# Reading a minibinder's interface with a bacterial BFN domain protein

The starting design is an 84-residue helical minibinder, modelled against a bacterial BFN domain-containing protein.

Target sequence: MVLLEVAEVRTEPVSGAAVLLLREVDGRRHLALWIADPEQTAITDAINEDEPVRPFTHDLLARVIAVLCEEEPKCIITKVEDGIWFGELVLGDMRIDARPSDLVALALRLPVPIWCTEEVISTAGILLDAGPEDTVEQFRHFLDDISPDDFGPGPSTSG

Starting binder sequence: MEKAIELLKEFVREFLEKGLTPKEKEEFKEKKAKEFAKKITSNDAPALLVIVSVYMERKGEKSEIAKDVLEFLSVLMEVFEKNR

Structure prediction before any mutation:
């Protein structure tokens, strides 16, 4: 099991697509999940500590879990297959199928840790550590080699 | 993920070599997005989008090729959305 944390929710300005970025706590790998608008709102509200006048669905569901489950819930992203992300909410001995975006919204409210399997992070993870070997730096090198006109100052090395 | 990055690199090479008009750029992006969608999974597209977006943030100024790549990835995500 790999421990994750929410790095950010990005809204791509051209498409308007919402991407949830989760990062490995004890590593440098990230997961990028395409999420829908309701889940984006639920996650950003929790991150910003924006408390609504009345509870929304994820607020209510987190409260129900807290009232009914004495054992700490677990939120696990279990696999990714053909672009579909799978997760489980673990309540004692029960495992409930859930979308990872909903699990993240719940985990922030309970609160509980967010986990994924090693298979998920090995399969879908991208390296975003601002180091010379990360995926973004490799892409920058490619662009510099092909299009000198887009070459600006080298990336500021912050790592 | 490596296959998706290599395909994106091929897109960039072709895009720059062809000297396309603005209308031809949009048509090329649509054509290549349909080809990409057959070769990669939908979870590759948001990862590529993050990579290019972070590249632009680190660069600190606009990159015309990176903007064209983001527009291409937007079209690609629309193709995946329609195939759902």
């Amino acid at each position: 099991m790999v421990l994750l944390e929410v790095a950010e929710v990005r809204t791509e300005p051209v498409s308007g697509a919402a991407v949830l970025l989760l990062r490995e706590v004890d590593g440098r790998r990230h997961l990028a999940l395409w999420i829908a608008d309701p889940e984006q709102t639920a996650i950003t509200d929790a991150i910003n500590e924006d408390e609504p006048v009345r509870p929304f669905t994820h607020d209510l569901l987190a409260r129900v879990i807290a009232v009914l489950c004495e054992e700490e819930p677990k939120c696990i992203i279990t696999k990714v297959e053909d672009g579909i992300w799978f997760g489980e909410l673990v309540l004692g001995d029960m495992r409930i199928d859930a979308r990872p975006s909903d699990l993240v919204a719940l985990a922030l409210r309970l609160p509980v840790p967010i986990w994924c399997t090693e298979e998920v992070i090995s399969t879908a993870g991208i390296l975003l550590d601002a180091g010379p070997e990360d995926t973004v730096e490799q892409f920058r090198h490619f662009l510099d080699d092909i299009s000198p006109d887009d070459f600006g100052p080298g990336p500021s090395t912050s790592g | 993920m490596e296959k998706a990055i290599e395909l994106l690199k091929e897109f960039v090479r072709e895009f720059l070599e062809k000297g396309l008009t603005p209308k031809e750029k949009e048509e090329f992006k649509e054509k290549k997005a349909k080809e990409f969608a057959k070769k990669i999974t939908s979870n590759d597209a948001p990862a590529l989008l993050v990579i290019v977006s972070v590249y632009m943030e680190r660069k600190g100024e606009k990159s015309e090729i990176a903007k064209d790549v983001l527009e291409f990835l937007s079209v690609l995500m629309e193709v995946f959305e329609k195939n759902r």

The binder's first helix lies against a target helix bearing Phe139 and Phe142. Its third helix spans that surface and the target strands carrying Arg10, Val19, Leu21 and Trp34, while its fourth runs alongside.

All structures and binding changes here are computational predictions, not measurements. Each variant is built on the reference, the best design so far, and compared with it. Residues belong to the binder unless assigned to the target.

## Arg58 to Leu, Ile65 to Met

Arg58 forms a salt bridge with target Asp134, and Ile65 rests against target Leu143 and Asp150. Are these substitutions deleterious to predicted binding?

Prediction: Yes, severely. No reliable pose emerges. Losing the salt bridge may contribute, but this variant cannot separate the two substitutions.

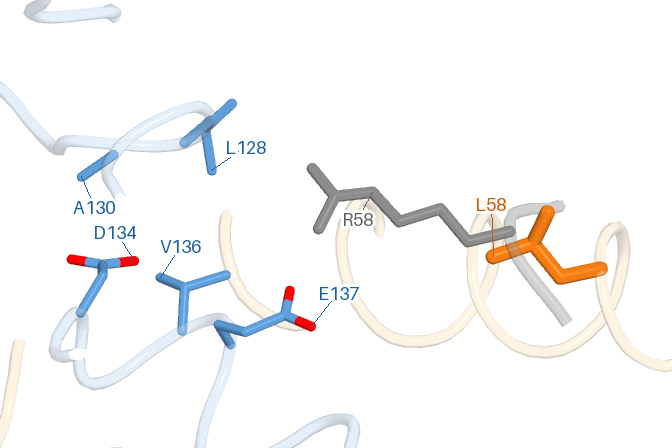
Arg58 to Leu near target Asp134 and Val136, with the old side chain gray, the new one orange and target residues blue. The close-ups each come from a single predicted structure, whose polar contacts are dashed; the text goes by what most predictions agree on, which may be fewer bonds.

## Met1 to Phe, Leu70 to Phe, Glu81 to Asp

Met1 contacts target Ile126, while Leu70 and Glu81 graze target Glu12 and Trp34, respectively. Is any binding penalty expected?

Prediction: Yes, a large one. The model cannot place the binder confidently, leaving no contacts to explain why.

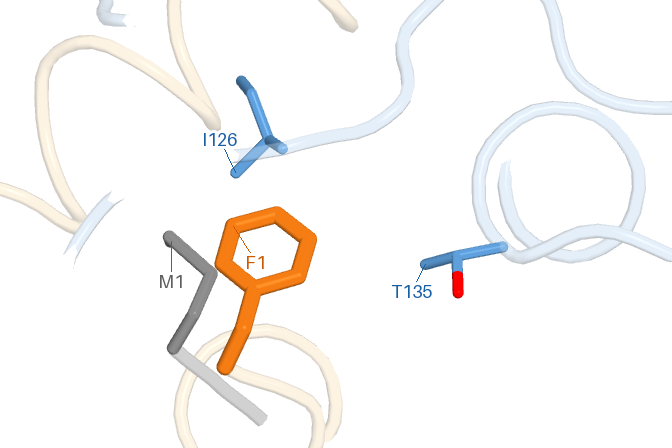
Met1 to Phe near target Ile126 and Thr135.

## Glu64 to Ser

Glu64 only brushes target Asp150. Does serine compromise modelled binding?

Prediction: Yes, binding is compromised. Ser64 has no stable contact, and Met1 leaves target Ile126. These small shifts do not clearly explain the loss.

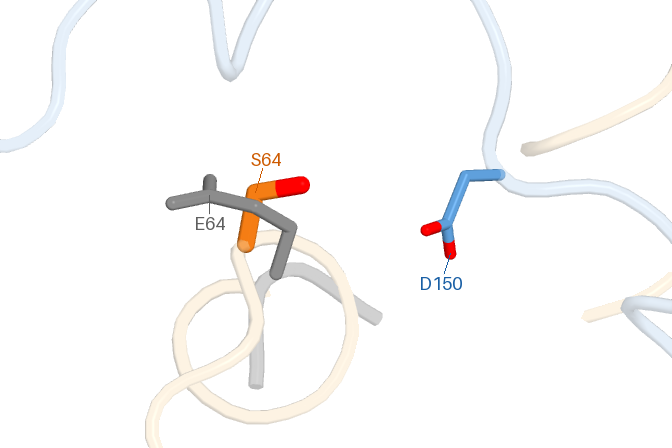
Glu64 to Ser near target Asp150.

## Glu57 to Ala

Glu57 forms a salt bridge with target Arg10. Would alanine be expected to raise or lower binding?

Prediction: Lower it sharply, with no dependable pose. Alanine cannot pair with arginine, so this lone substitution suggests that the bridge helps anchor the third helix.

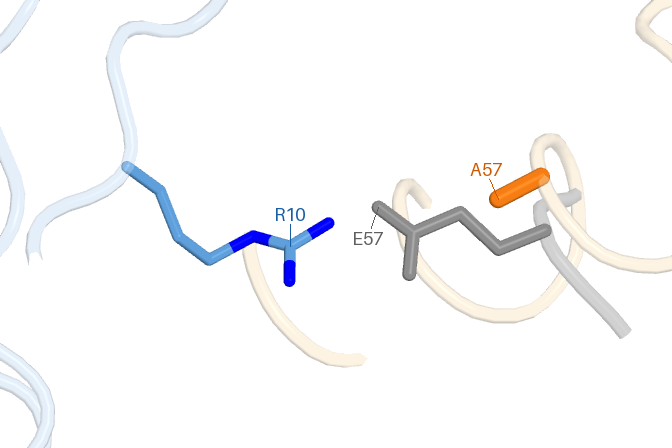
Glu57 to Ala near target Arg10, with the variant laid onto the reference's pose.

## Ser53 to Met, Ile65 to Met, Leu70 to Met

Ser53 and Leu70 skim target Arg10 and Glu12, respectively; Ile65 contacts target Leu143 and Asp150. Does this variant gain or lose predicted affinity?

Prediction: Neither, and the reference stays. Met53 lies against target Arg10 and Glu12, and Met70 also meets that glutamate, but Met65 retains only a faint touch on target Leu143. Gains and losses may cancel.

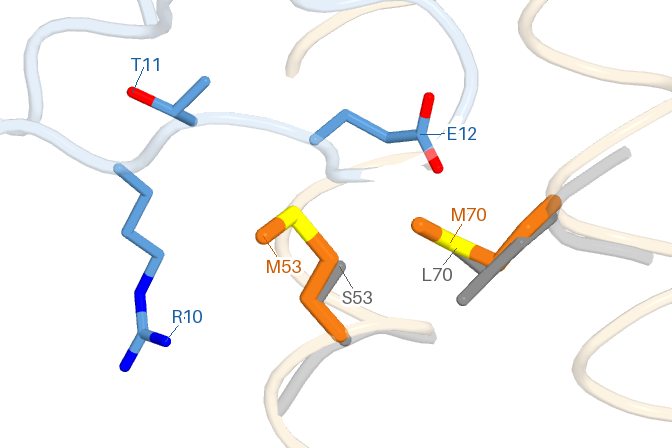
Ser53 to Met and Leu70 to Met near target Arg10, Thr11 and Glu12.

## Leu8 to Phe, Arg13 to Ile

Leu8 sits against target Phe139, and Arg13 against target Phe142. Can this variant out-bind the reference in the model?

Prediction: No, it falls short. Both replacements keep their partners, so the contacts offer little explanation. The new shapes may fit these rings less well.

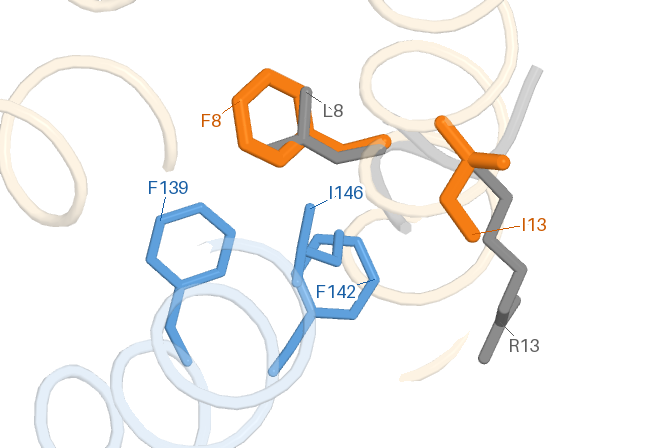
Leu8 to Phe and Arg13 to Ile near target Phe139, Phe142 and Ile146.

## Met1 to Leu

Met1 leans on target Ile126. Is leucine deleterious to computed binding?

Prediction: Yes, deleterious. Leu1 hardly reaches that residue, and the third helix loses some packing on target Val136 and Leu143. Methionine's longer, unbranched chain may suit this gap better.

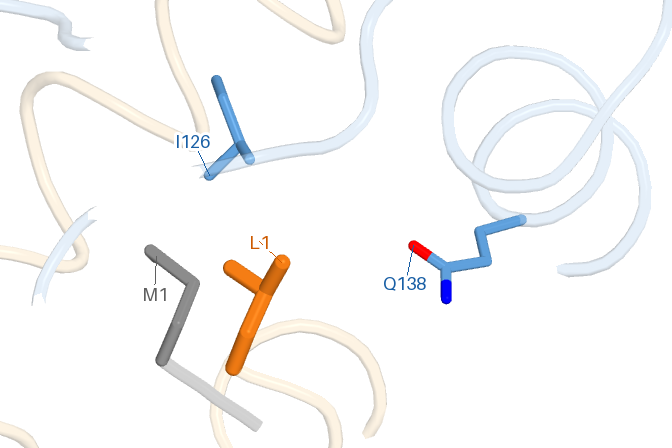
Met1 to Leu near target Ile126 and Gln138.

## Glu57 to Leu, Met77 to Phe

Glu57 pairs with target Arg10, and Met77 contacts target Ala17 and Trp34. Is there a predicted binding penalty?

Prediction: Yes, a heavy one, with no trustworthy pose. Like alanine, leucine removes the charge at position 57, a plausible cause, although Phe77 could also contribute.

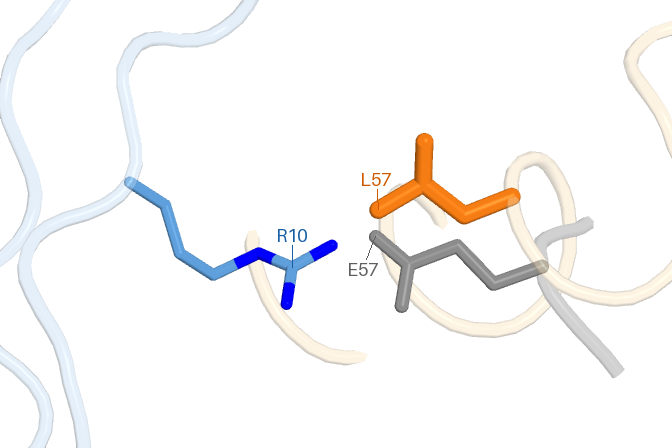
Glu57 to Leu near target Arg10, with the variant laid onto the reference's pose.

## Pro46 to Ala

Pro46, early in the third helix, rests on target Val19 and Trp34. Does alanine compromise predicted binding?

Prediction: It doesn't; it strengthens it, and this variant becomes the reference. Ala46 keeps the contact with target Val19, Ser42 reaches target Trp34, and Ser74 hydrogen-bonds to target Glu12. A small, helix-friendly residue without proline's ring may let the helix settle better.

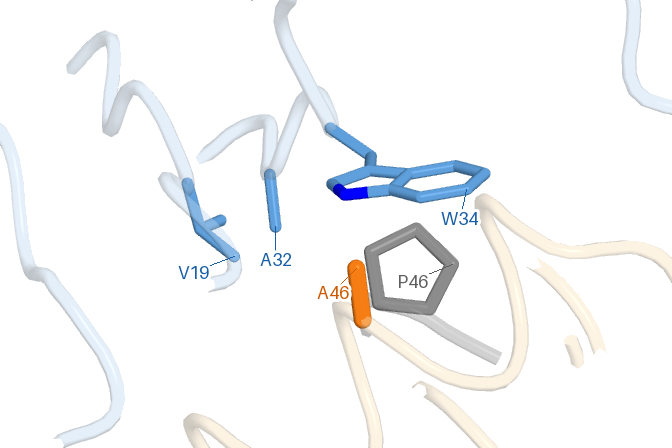
Pro46 to Ala near target Val19, Ala32 and Trp34.

## Leu49 to Phe, Val54 to Arg

Leu49 contacts target Glu12, and Val54 contacts target Val136. Should these substitutions raise or lower modelled binding?

Prediction: Raise it, most likely, and both are carried forward. The pose shifts. Phe49 spreads across target Arg10, Thr11, Glu12, Ala17, Val19 and Trp34. Arg54 forms salt bridges with target Glu8 and Asp129, despite nearby positive charge from target Arg10 and Arg140. Broader packing, charge pairing or both could account for the gain.

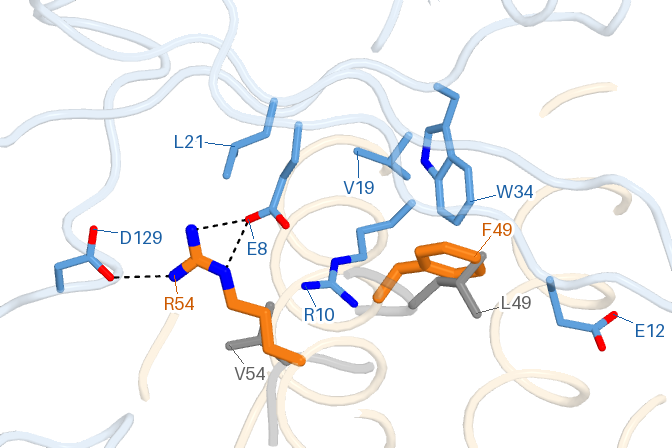
Leu49 to Phe and Val54 to Arg near target Glu8, Arg10, Val19, Trp34 and Asp129.

## Glu57 to Asp, Leu73 to His, Arg84 to Lys

Glu57 bridges to target Arg10. Leu73 grazes target Trp34, and Arg84 grazes target Asp82 and Ile84. Is affinity expected to rise or fall?

Prediction: It falls steeply. Asp57 keeps the bridge and His73 meets target Trp34, but Lys84 has no lasting contact and Val50 leaves target Leu21. The culprit is unclear, but retaining the charge pair is evidently not enough.

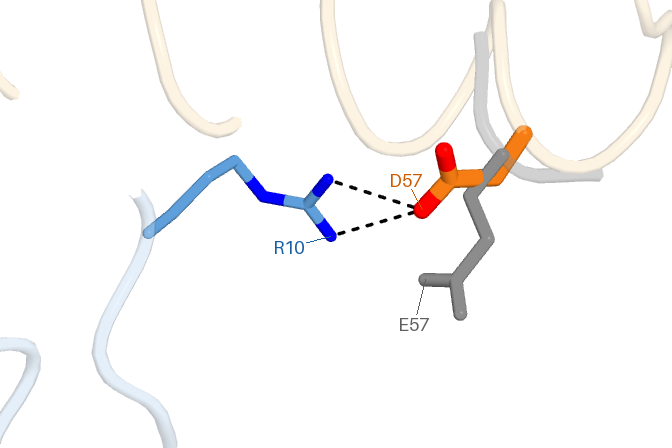
Glu57 to Asp near target Arg10.

## Lys9 to Met

Lys9 lies against target Phe139 and Phe142. Is the methionine variant predicted to out-bind the reference?

Prediction: No, it binds less well. Met9 keeps both partners, while Val12 loses target Ile146 and Phe49 loses target Ala17. The cost may be indirect, since the local contacts do not explain it.

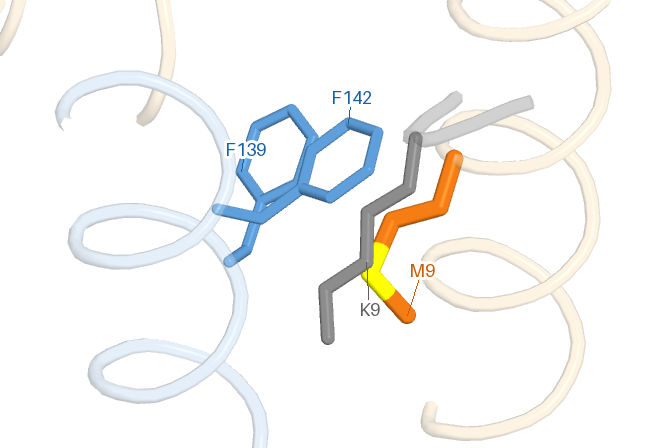
Lys9 to Met near target Phe139 and Phe142.

## Ile65 to Met

In the current reference, Ile65 has no consistent target contact. Is methionine deleterious to predicted binding?

Prediction: No, it is neutral, and the reference stays. Met65 reaches target Leu143, but this peripheral contact apparently adds little.

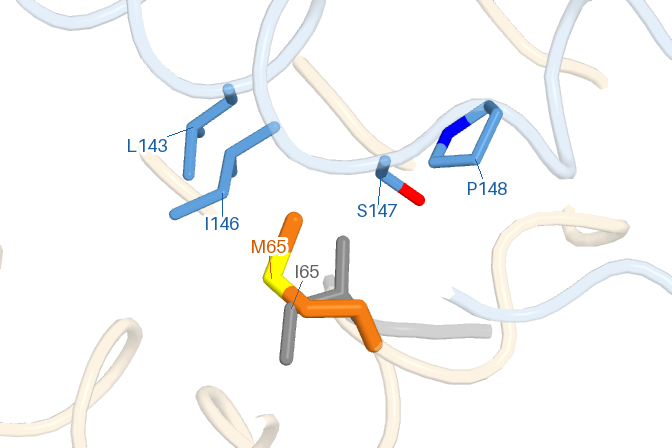
Ile65 to Met near target Leu143, Ile146, Ser147 and Pro148.

## Glu17 to Leu, Val50 to Leu, Leu70 to Val

Glu17 makes no regular contact, Val50 sits on target Val19 and Leu21, and Leu70 brushes target Glu12. Any binding penalty in the model?

Prediction: Yes, a large one. Leu17 remains unengaged, Val70 contacts target Glu12, and Leu50 extends to target Arg10, to which Ser53 loses its hydrogen bonds. Crowding by Leu50 is plausible, but is not tested alone.

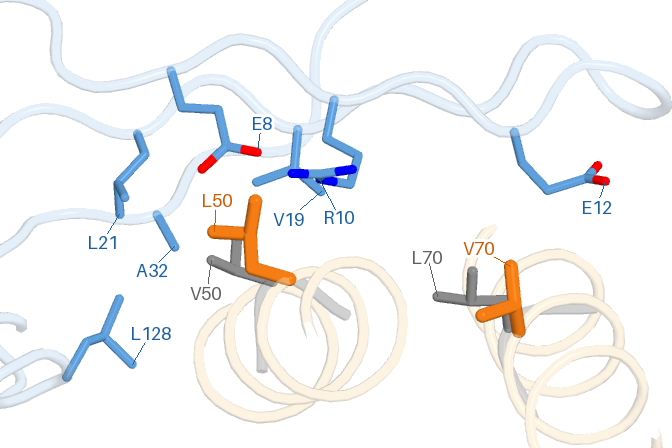
Val50 to Leu and Leu70 to Val near target Arg10, Glu12, Val19 and Leu21.

## Ala46 to Gly, Ile65 to Phe

Ala46 now nestles against target Val19, Ala32 and Trp34; Ile65 has no firm partner. Do these substitutions compromise computed binding?

Prediction: Yes, badly. Phe65 gains contacts along target Leu143 and Ile146 through Pro148, but Gly46 scarcely touches the strands, and Ser42 and Tyr55 lose hydrogen bonds. Glycine may leave a cavity and loosen the helix, though Phe65 could share the blame.

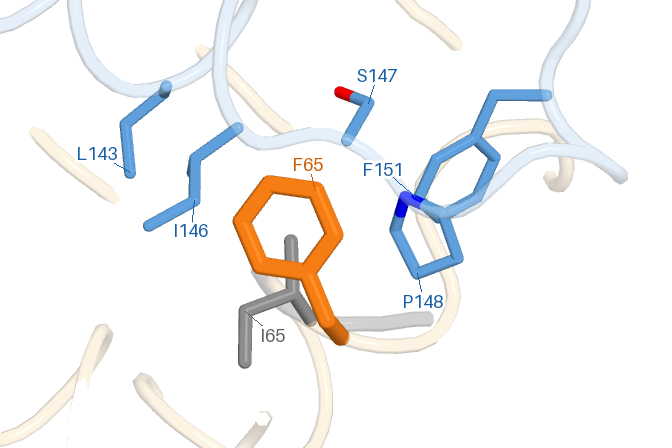
Ile65 to Phe near target Leu143, Ile146, Pro148 and Phe151.

## Lys9 to Met, Glu71 to Arg, Met77 to Glu

Lys9 contacts target Phe139 and Phe142, Glu71 sits near the like-charged target Glu12, and Met77 touches target Ala17 and Trp34. Would this combination be expected to raise or lower binding?

Prediction: Raise it, and this variant becomes the reference. Arg71 replaces repulsion with a salt bridge to target Glu12, Glu77 hydrogen-bonds to target Trp34, and Met9 keeps both rings. Since Met9 alone is unfavorable, the gain probably comes from Arg71, Glu77 or both.

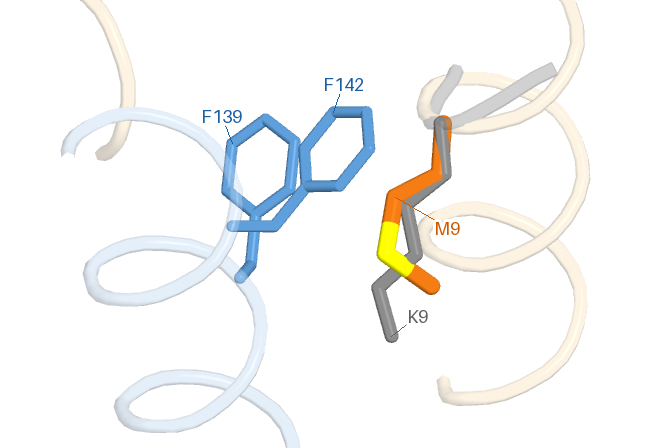
Lys9 to Met near target Phe139 and Phe142.

## Leu8 to Met, Glu77 to Gln

Leu8 rests on target Phe139, and Glu77 hydrogen-bonds to target Trp34. Does this variant gain or lose modelled affinity?

Prediction: Neither; affinity is conserved, and the reference stays. Both interactions survive, suggesting that position 77 can do its job without a charge.

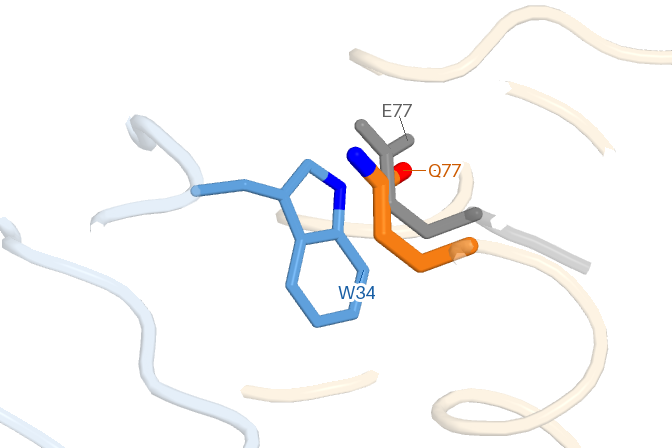
Glu77 to Gln near target Trp34.

## Ile5 to Thr, Arg13 to Lys, Ile65 to Thr

Ile5 contacts target Thr135, Val136 and Phe139. Arg13 lies on target Phe142, and Ile65 skims target Ser147. Can this variant out-bind the reference in the model?

Prediction: No, it ties, and the reference stays. Thr5 loses only target Val136, Lys13 keeps its partner, and Thr65 makes no stable contact. Enough packing apparently remains.

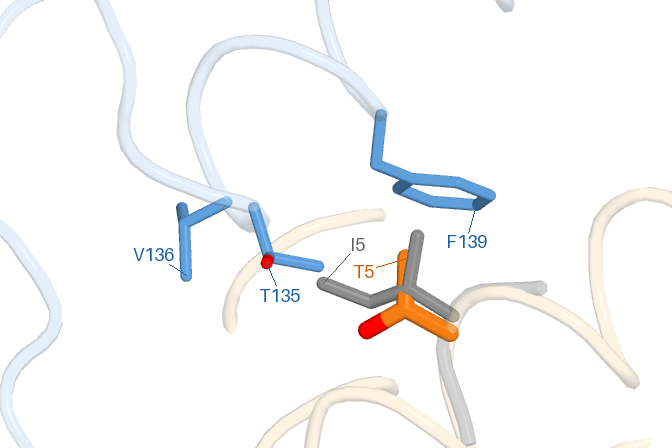
Ile5 to Thr near target Thr135, Val136 and Phe139.

## What the predictions favor against this target

The best design carries Lys9 to Met, Pro46 to Ala, Leu49 to Phe, Val54 to Arg, Glu71 to Arg and Met77 to Glu. It is predicted to bind far better than the start, with a confidently modelled interface.

Final binder sequence: MEKAIELLMEFVREFLEKGLTPKEKEEFKEKKAKEFAKKITSNDAAALFVIVSRYMERKGEKSEIAKDVLRFLSVLEEVFEKNR

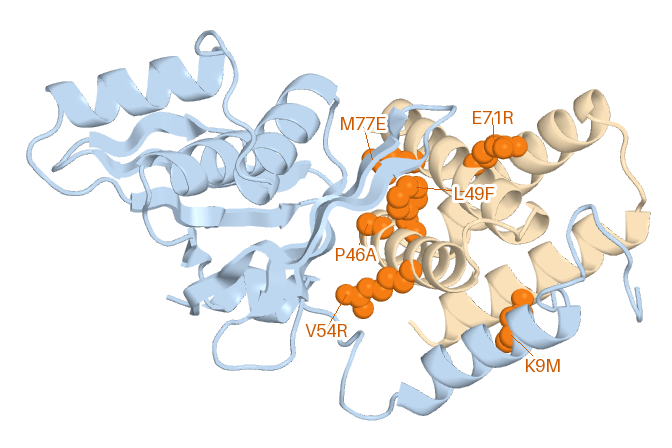
The final complex, with the target pale blue, the binder pale orange and side chains that differ from the start as orange spheres.

The predictions favor a close-fitting hydrophobic third helix over the target's strands: small Ala46, aromatic Phe49 and compact Val50, near target Val19, Leu21 and Trp34. On the first helix, Leu8, Met9, Val12 and Arg13 supply aliphatic surface for target Phe139 and Phe142.

Around this core, they favor complementary charges: Glu57 for target Arg10, Arg54 for target Glu8 and Asp129, and Arg71 for target Glu12. Position 77 suits a hydrogen-bond acceptor facing target Trp34. Of these polar positions, only 57 is tested alone.

The clearest thing to avoid is removing the charge at 57. Gly46 and Leu50 also warrant caution, although both appear only alongside other substitutions. Extra contacts at position 65 bring no predicted gain, so a larger interface is not automatically a better one.